User: How can an antibody grip a mostly helical surface where charged side chains lie among hydrophobic ones? The target is YaaL, from Clostridia.

Target sequence: MRKEAIARLLAEISSFLMEEEEGTIKPAEFSLSDEVEKAHRELISAERYFQSVTDPELVDHAIYTMEAARRKYNYLLKKAREQGITHQNS

Starting Fv: VH: QVQLQESGPGLVAPSQSLSITCTVSGFSLTSYIVNWVRQPPGKGLEWLGMISSKGNPLYNSALKSRLSISKDNSKSQVFLKMNSLHTDDTARYYCAREEDGALDYWGQGTTVTVSS VL: DIVLTQSPASLSASVGETVTITCRASGNILENLAWYQQKQGKSPQLLVYYASNLADGVPSRFSGSGSGTQYSLKINSLQPDDFGSYYCQHIDIPFTFGGGTKLEIK

The two are predicted to dock like this:
């Protein structure tokens, strides 16, 4: 799908969602939902990196990387709950 | 000492509305999220929704059209309202404080029976 | 939406035994899971948060573990006060509970 078609689709979805008061997405709230999904993917990737590490000297780095990604994801979930924003967990 | 206490109507007729008040002490509603959970007789726990420290509610999507959650910070009270009651809404209703996504303190619960 | 499936639905055990209760998620929940104990006629009480952290005042004979889609609550050396129902909960923007496990005295 071309970038222009994707951008047009996202704009149409965003406009539709902003019509409902409880479902209204402010620019910051929409951005927060995207950041939650991004952090979710980053945490999954960090877990896969840890599982692939073979060098014993990188094991601690891989663990620390996962912990940082987990703390970021959980922080963003907490912020989404504080603002009453939903997201997709996939 | 952290305490939560629910107060509700007990018996309600179908199609009517339910209103339950959760009175809290030992913490500020401006610092903690409060959740609502119900439990039908002999069944498991069902999350209904919450109100954030900033006053923003979230609802269980299956029940969202019938639920309203609000609060009064100065009275230390959280309110649950549910419209268009069915007999399936018979349950014990709990409020619970949330810290880091876990429900660390619960009220005693109040039983609501929806019957003709 | 994530579905939590607890097993077994019920379990009989004797005082002094060690038991394990499981909670399976329909997708990766990234250790965002809590466990609750509910004694007959009482409110639920938090036991474990973030899969493995014991809540304050919970005896060390309780332990939580797991990752990805598979989680467990282990109770060593069962005491009479441990009998009741146990629930897992997914920590997400909306919350979900498992169906529960009833632990009965044999």
């Amino acid at each position: 799908m071309r970038k222009e078609a994707i951008a047009r689709l996202l704009a149409e979805i965003s406009s539709f969602l902003m019509e409902e008061e409880e479902g209204t997405i402010k620019p910051a709230e929409f951005s927060l939902s995207d950041e939650v999904e991004k952090a979710h993917r980053e945490l999954i990737s960090a877990e896969r990196y840890f599982q692939s590490v073979t060098d014993p000297e990188l094991v601690d780095h891989a663990i620390y990387t996962m912990e940082a990604a987990r703390r970021k994801y959980n922080y963003l979930l907490k912020k989404a709950r504080e603002q009453g924003i939903t997201h997709q967990n996939s | 000492q952290v305490q939560l206490q629910e107060s509700g109507p007990g018996l309600v007729a179908p199609s009517q509305s339910l209103s339950i008040t959760c009175t809290v002490s030992g913490f500020s509603l401006t610092s903690y999220i409060v959740n609502w959970v119900r439990q039908p007789p002999g069944k498991g726990l069902e999350w209904l929704g919450m109100i954030s420290s900033k006053g923003n509610p979230l609802y269980n999507s299956a029940l969202k059209s019938r639920l309203s959650i609000s609060k009064d910070n100065s009275k230390s009270q959280v309110f649950l309202k549910m419209n268009s009651l069915h007999t399936d809404d018979t349950a014990r209703y709990y409020c619970a404080r949330e810290e880091d996504g876990a429900l660390d303190y619960w009220g005693q619960g109040t039983t609501v029976t929806v019957s003709s | 939406d994530i579905v939590l499936t607890q097993s077994p639905a019920s379990l009989s055990a004797s005082v002094g035994e060690t038991v394990t209760i499981t909670c399976r998620a329909s997708g990766n929940i990234l250790e965002n899971l809590a466990w609750y104990q509910q004694k007959q006629g009482k409110s639920p009480q938090l036991l474990v948060y973030y899969a493995s952290n014991l809540a304050d005042g919970v005896p060390s004979r309780f332990s939580g573990s797991g990752s990805g889609t598979q989680y467990s609550l282990k109770i060593n050396s069962l005491q009479p006060d441990d009998f009741g129902s146990y629930y897992c909960q997914h920590i997400d923007i909306p919350f979900t509970f498992g169906g529960g496990t009833k632990l009965e005295i044999k």

Advisor: It must pair charges while covering nonpolar patches. Every structure and ranking here reflects a computed view of the interface, not an experiment. HC and LC mark the binder's heavy and light chains, each numbered sequentially.

Initially, target Arg81 forms a salt bridge with HC Glu98, hydrogen-bonds to HC Asn35, and lies against HC Ile33, HC Met50, LC Ile93 and LC Phe95. Elsewhere, LC Leu30 covers target His40, Leu43 and Tyr73.

User: What does HC serine 53 to arginine do?

Advisor: It ranks far worse. Serine only grazes target Glu82, and although arginine could in principle pair with it, the variant has no reliable predicted placement.

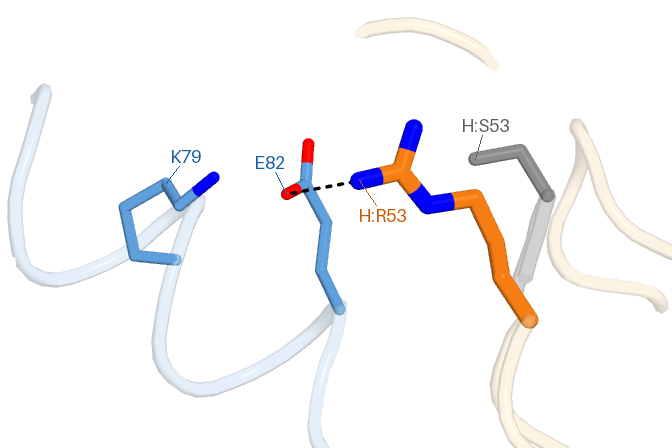
HC serine 53 to arginine near target Lys79 and Glu82, with the old side chain gray, the new orange and target residues blue. Dashes in these pictures mark polar contacts in a single prediction; the text counts only contacts that most of the models share.

User: And HC serine 53 to aspartate?

Advisor: This ranks better and becomes the incumbent, the design that subsequent replacements build on. A faint contact gives way to a negative charge near the likewise negative target Glu82, so the contacts do not explain the gain.

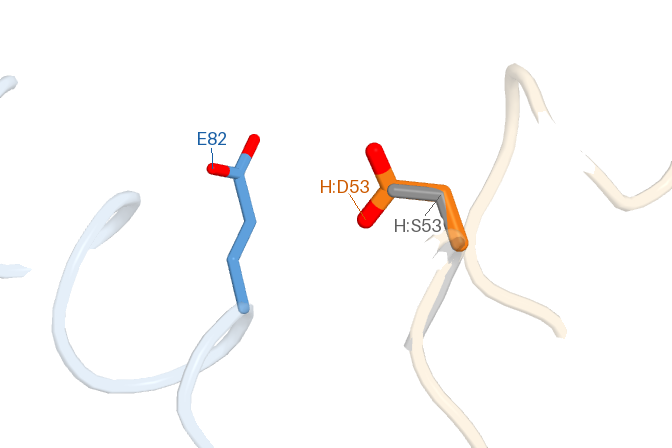
HC serine 53 to aspartate beside target Glu82, with the old binder overlaid on the new pose.

User: What about HC asparagine 35 to isoleucine, HC glutamate 98 to tyrosine and LC leucine 30 to asparagine?

Advisor: The variant ranks far worse than the incumbent and cannot be placed with confidence. It removes polar partners of target Arg81 and the leucine covering target Leu43 and Tyr73. Any of these losses could matter.

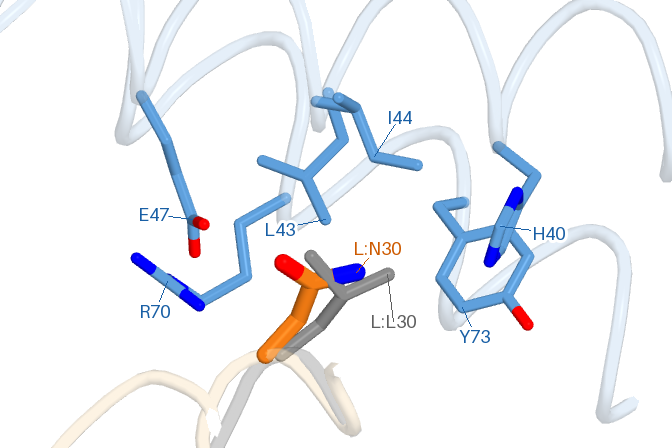
LC leucine 30 to asparagine, overlaid on the earlier pose near target His40, Leu43 and Tyr73.

User: LC glutamate 31 to tryptophan?

Advisor: It ranks worse. Glutamate forms a salt bridge with target Arg70, though close to the like charge of target Glu47. Tryptophan instead lies against both and target Met66. Meanwhile, LC Leu30 gains target Ile44 but loses Tyr73 and its backbone hydrogen bond to Arg70. The added packing apparently cannot repay these losses.

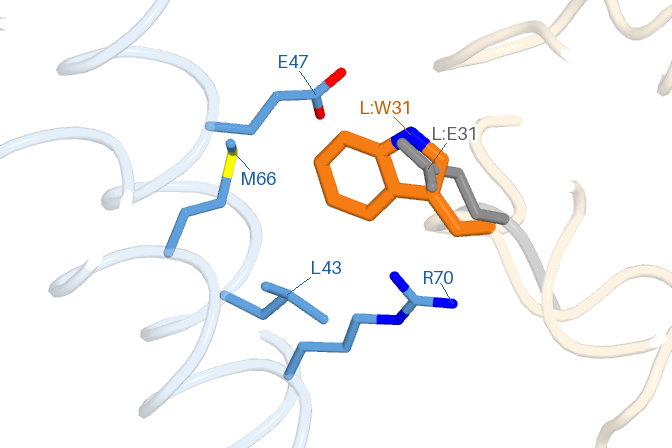
LC glutamate 31 to tryptophan among target Glu47, Met66 and Arg70.

User: HC isoleucine 33 to arginine, with LC leucine 30 to phenylalanine?

Advisor: Together they rank far worse, leaving the docking uncertain. Isoleucine brushes target Arg81 and Glu82 in the incumbent. Arginine might repel the former, or the rigid phenylalanine might fit leucine's patch poorly.

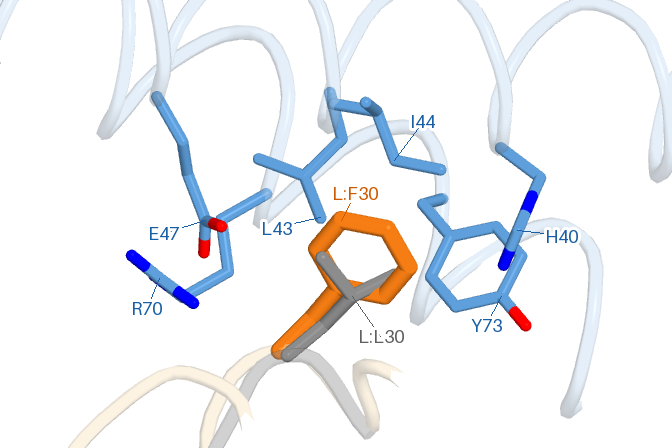
LC leucine 30 to phenylalanine, overlaid on the earlier pose near target His40, Leu43 and Tyr73.

User: How about HC isoleucine 33 to threonine and HC serine 52 to asparagine?

Advisor: That pair ranks far worse, with no dependable pose. The small serine hydrogen-bonds to the backbone of target Glu82, and asparagine may be too long to do so. Threonine also reduces the nonpolar surface beside target Arg81.

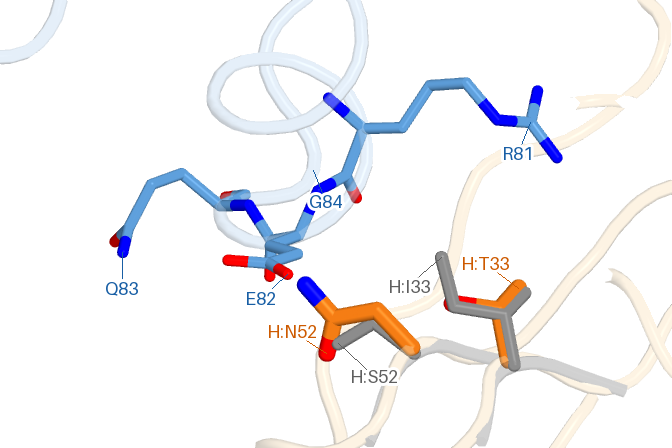
HC isoleucine 33 to threonine and serine 52 to asparagine, overlaid on the earlier pose near target Arg81 and Glu82.

User: HC methionine 50 to glutamine, plus LC phenylalanine 95 to tyrosine?

Advisor: The ranking is far worse, and the complex is unresolved. Both original side chains rest against target Arg81. Each replacement adds a polar group, perhaps where it finds no partner to make up for lost water.

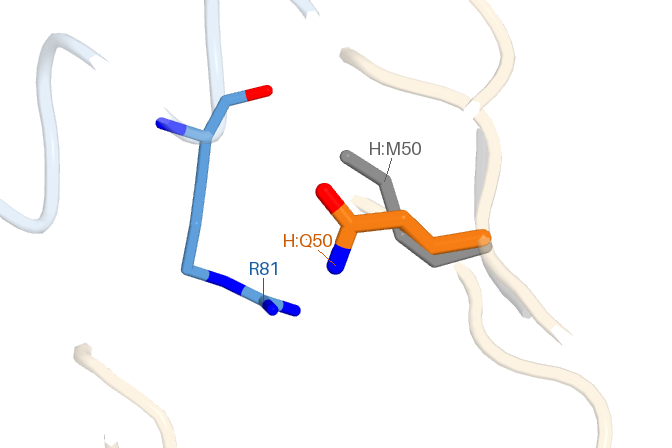
HC methionine 50 to glutamine, overlaid on the earlier pose beside target Arg81.

User: What comes of HC isoleucine 33 to phenylalanine, HC serine 52 to aspartate and LC asparagine 32 to aspartate?

Advisor: They rank far worse, without a trustworthy placement. The serine and asparagine hydrogen-bond to the target's Glu82 backbone and Asn74, respectively. A charged aspartate side chain cannot donate such bonds, which may matter, as may phenylalanine's bulk.

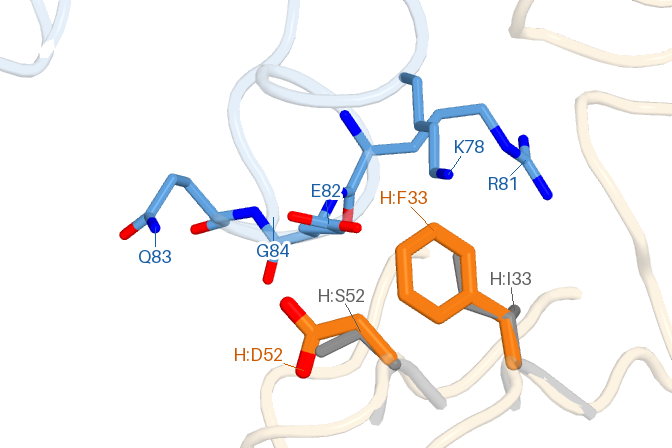
HC isoleucine 33 to phenylalanine and serine 52 to aspartate, overlaid on the earlier pose near target Arg81 and Glu82.

User: HC asparagine 56 to lysine, HC aspartate 100 to glutamine and LC glutamate 31 to tryptophan?

Advisor: This variant ranks far worse, its position uncertain. The tryptophan is already unfavorable alone. Lysine probably also forfeits asparagine's hydrogen bond to the target Glu82 backbone, while glutamine removes a negative charge lightly touching target Lys78.

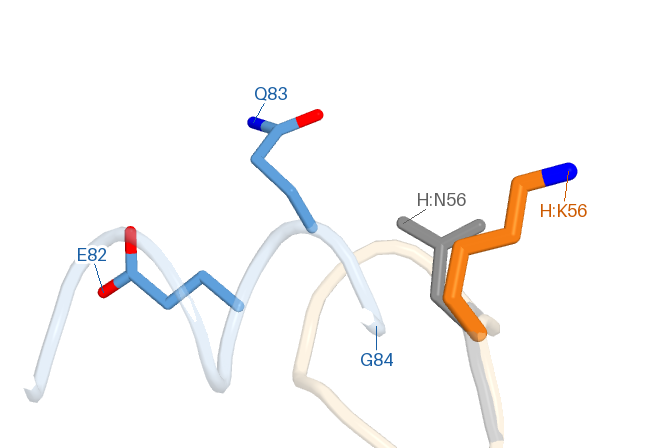
HC asparagine 56 to lysine, overlaid on the earlier pose near target Glu82 and Gln83.

User: HC isoleucine 33 to methionine, with HC proline 57 to glutamate?

Advisor: The pair ranks better, and both enter the incumbent. Methionine settles against target Arg81 and Glu82, which isoleucine only brushes, while either residue at HC 57 just skims target Gly84. A longer, flexible side chain plausibly fills the space better, but neither replacement is tested alone.

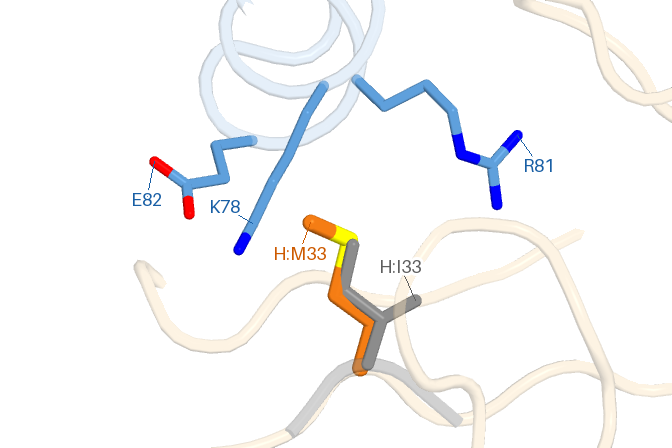
HC isoleucine 33 to methionine near target Lys78, Arg81 and Glu82.

User: What about HC methionine 33 to asparagine, HC glutamate 99 to lysine and LC leucine 30 to phenylalanine?

Advisor: Against the new incumbent they rank far worse, and no clear pose emerges. Losing methionine's packing or enlarging the leucine could be responsible. HC Glu99 has no consistent target contact, though reversing its charge might act indirectly.

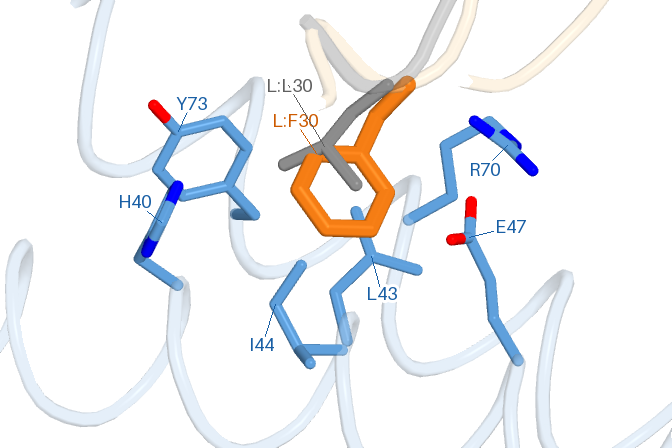
LC leucine 30 to phenylalanine, overlaid on the earlier pose near target Leu43, Ile44 and Tyr73.

User: HC asparagine 56 to leucine?

Advisor: This single replacement ranks far worse and leaves the docking in doubt. Asparagine bonds to the target Glu82 backbone and leans on target Gln83. Leucine is similar in size but nonpolar, suggesting that the hydrogen bond is important.

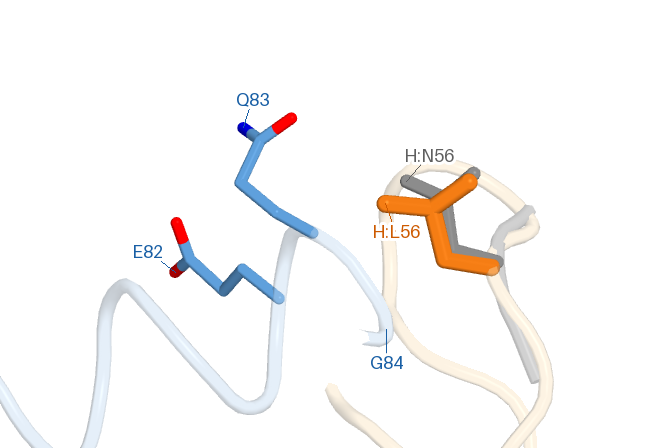
HC asparagine 56 to leucine, overlaid on the earlier pose near target Glu82, Gln83 and Gly84.

User: HC aspartate 53 to asparagine?

Advisor: It ranks about the same, so the incumbent keeps aspartate. Asparagine retains the packing against target Glu82 without the like charge, implying that this repulsion costs little.

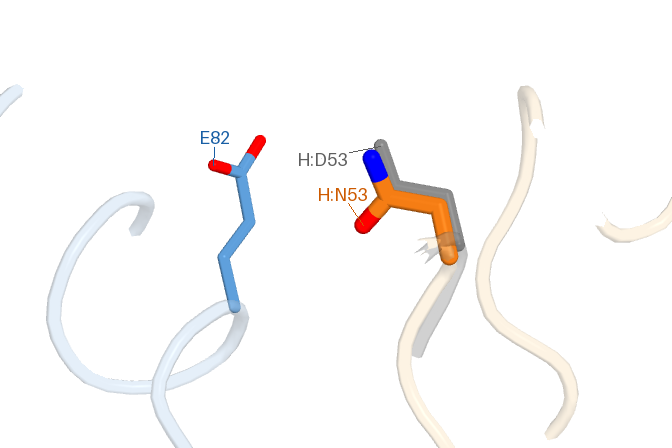
HC aspartate 53 to asparagine beside target Glu82.

User: HC methionine 33 to arginine, HC aspartate 53 to serine and HC lysine 54 to glutamine?

Advisor: These rank far worse, with no credible placement. Arginine puts positive charge where methionine meets target Arg81, serine reverses an earlier gain, and glutamine removes a positive charge grazing target Glu82. Their effects cannot be separated.

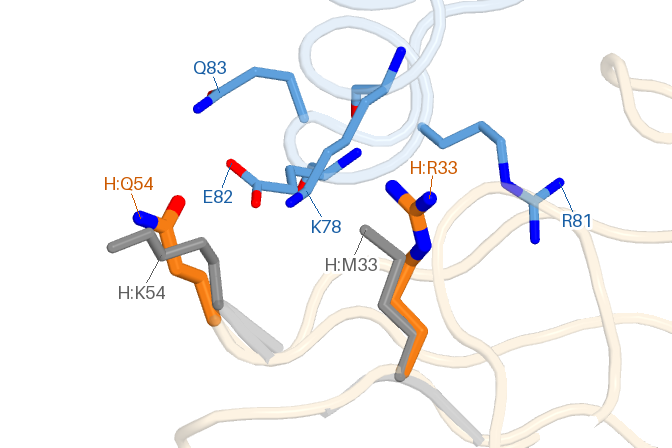
HC methionine 33 to arginine and lysine 54 to glutamine, overlaid on the earlier pose near target Arg81 and Glu82.

User: And HC methionine 33 to histidine with HC glutamate 98 to tryptophan?

Advisor: The combination ranks far worse, and its pose is unreliable. The salt bridge to target Arg81 is no longer possible, and the rings may crowd a space that flexible side chains previously line.

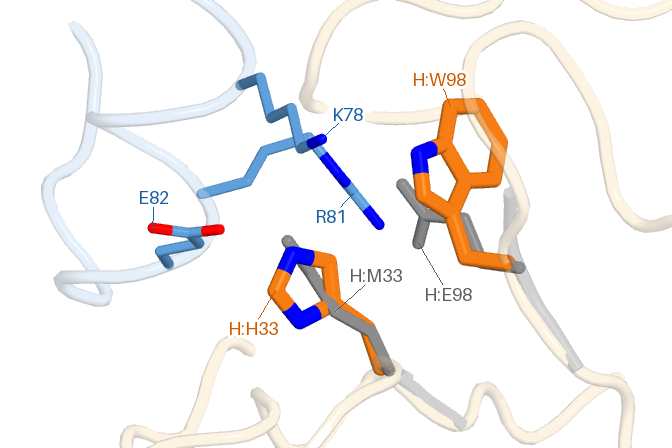
HC methionine 33 to histidine and glutamate 98 to tryptophan, overlaid on the earlier pose near target Lys78, Arg81 and Glu82.

User: HC aspartate 53 to asparagine, LC serine 52 to asparagine and LC proline 94 to leucine?

Advisor: This ranks better, and all three are kept. HC Asn53 still meets target Glu82, and LC 52 has no stable target contact either way. LC 94 skims target Arg81 and Thr86 instead of Arg81 and His87. LC Asp92 loses target His87, and LC Ile93 loses target Ile85. Since the HC replacement is neutral alone, the LC changes probably contribute, but the contacts do not show how.

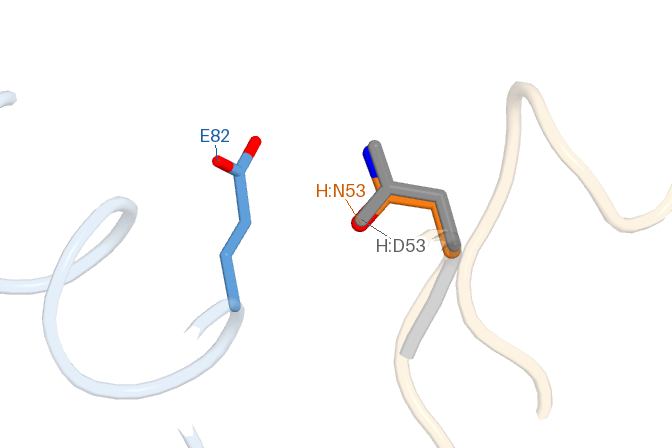
HC aspartate 53 to asparagine next to target Glu82.

User: Which design ranks best overall?

Advisor: That incumbent, which ranks far better than the start and has a confidently predicted interface. It carries HC Met33, Asn53 and Glu57, with LC Asn52 and Leu94.

Final Fv: VH: QVQLQESGPGLVAPSQSLSITCTVSGFSLTSYMVNWVRQPPGKGLEWLGMISNKGNELYNSALKSRLSISKDNSKSQVFLKMNSLHTDDTARYYCAREEDGALDYWGQGTTVTVSS VL: DIVLTQSPASLSASVGETVTITCRASGNILENLAWYQQKQGKSPQLLVYYANNLADGVPSRFSGSGSGTQYSLKINSLQPDDFGSYYCQHIDILFTFGGGTKLEIK

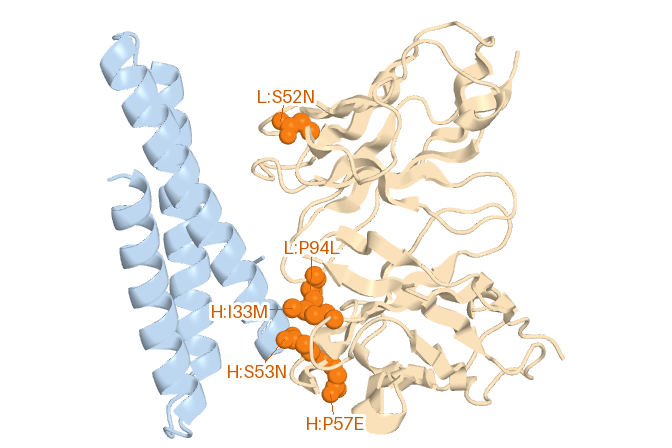
The final complex, with the target pale blue, the binder pale orange and side chains changed from the start as orange spheres.

User: What does this target want from a binder?

Advisor: The predictions favor surrounding target Arg81 with an acid at HC 98, a hydrogen-bonding amide at HC 35, and nonpolar side chains such as HC Met33, HC Met50 and LC Phe95. At target Glu82, they favor compact polar residues: HC Ser52 and Asn56 for its backbone, and aspartate or asparagine at HC 53.

They also favor keeping aliphatic LC Leu30 against target Leu43, Ile44 and Tyr73, and LC Ile93 against target Leu77 and Ala80. LC Glu31, LC Asn32 and HC Asp100 supply polar partners for target Arg70, Asn74 and Lys78, respectively.

The clearest things to avoid are arginine at HC 53, leucine at HC 56 and tryptophan at LC 31. New rings or positive charge around target Arg81 also look unfavorable, though that evidence comes only from combined replacements.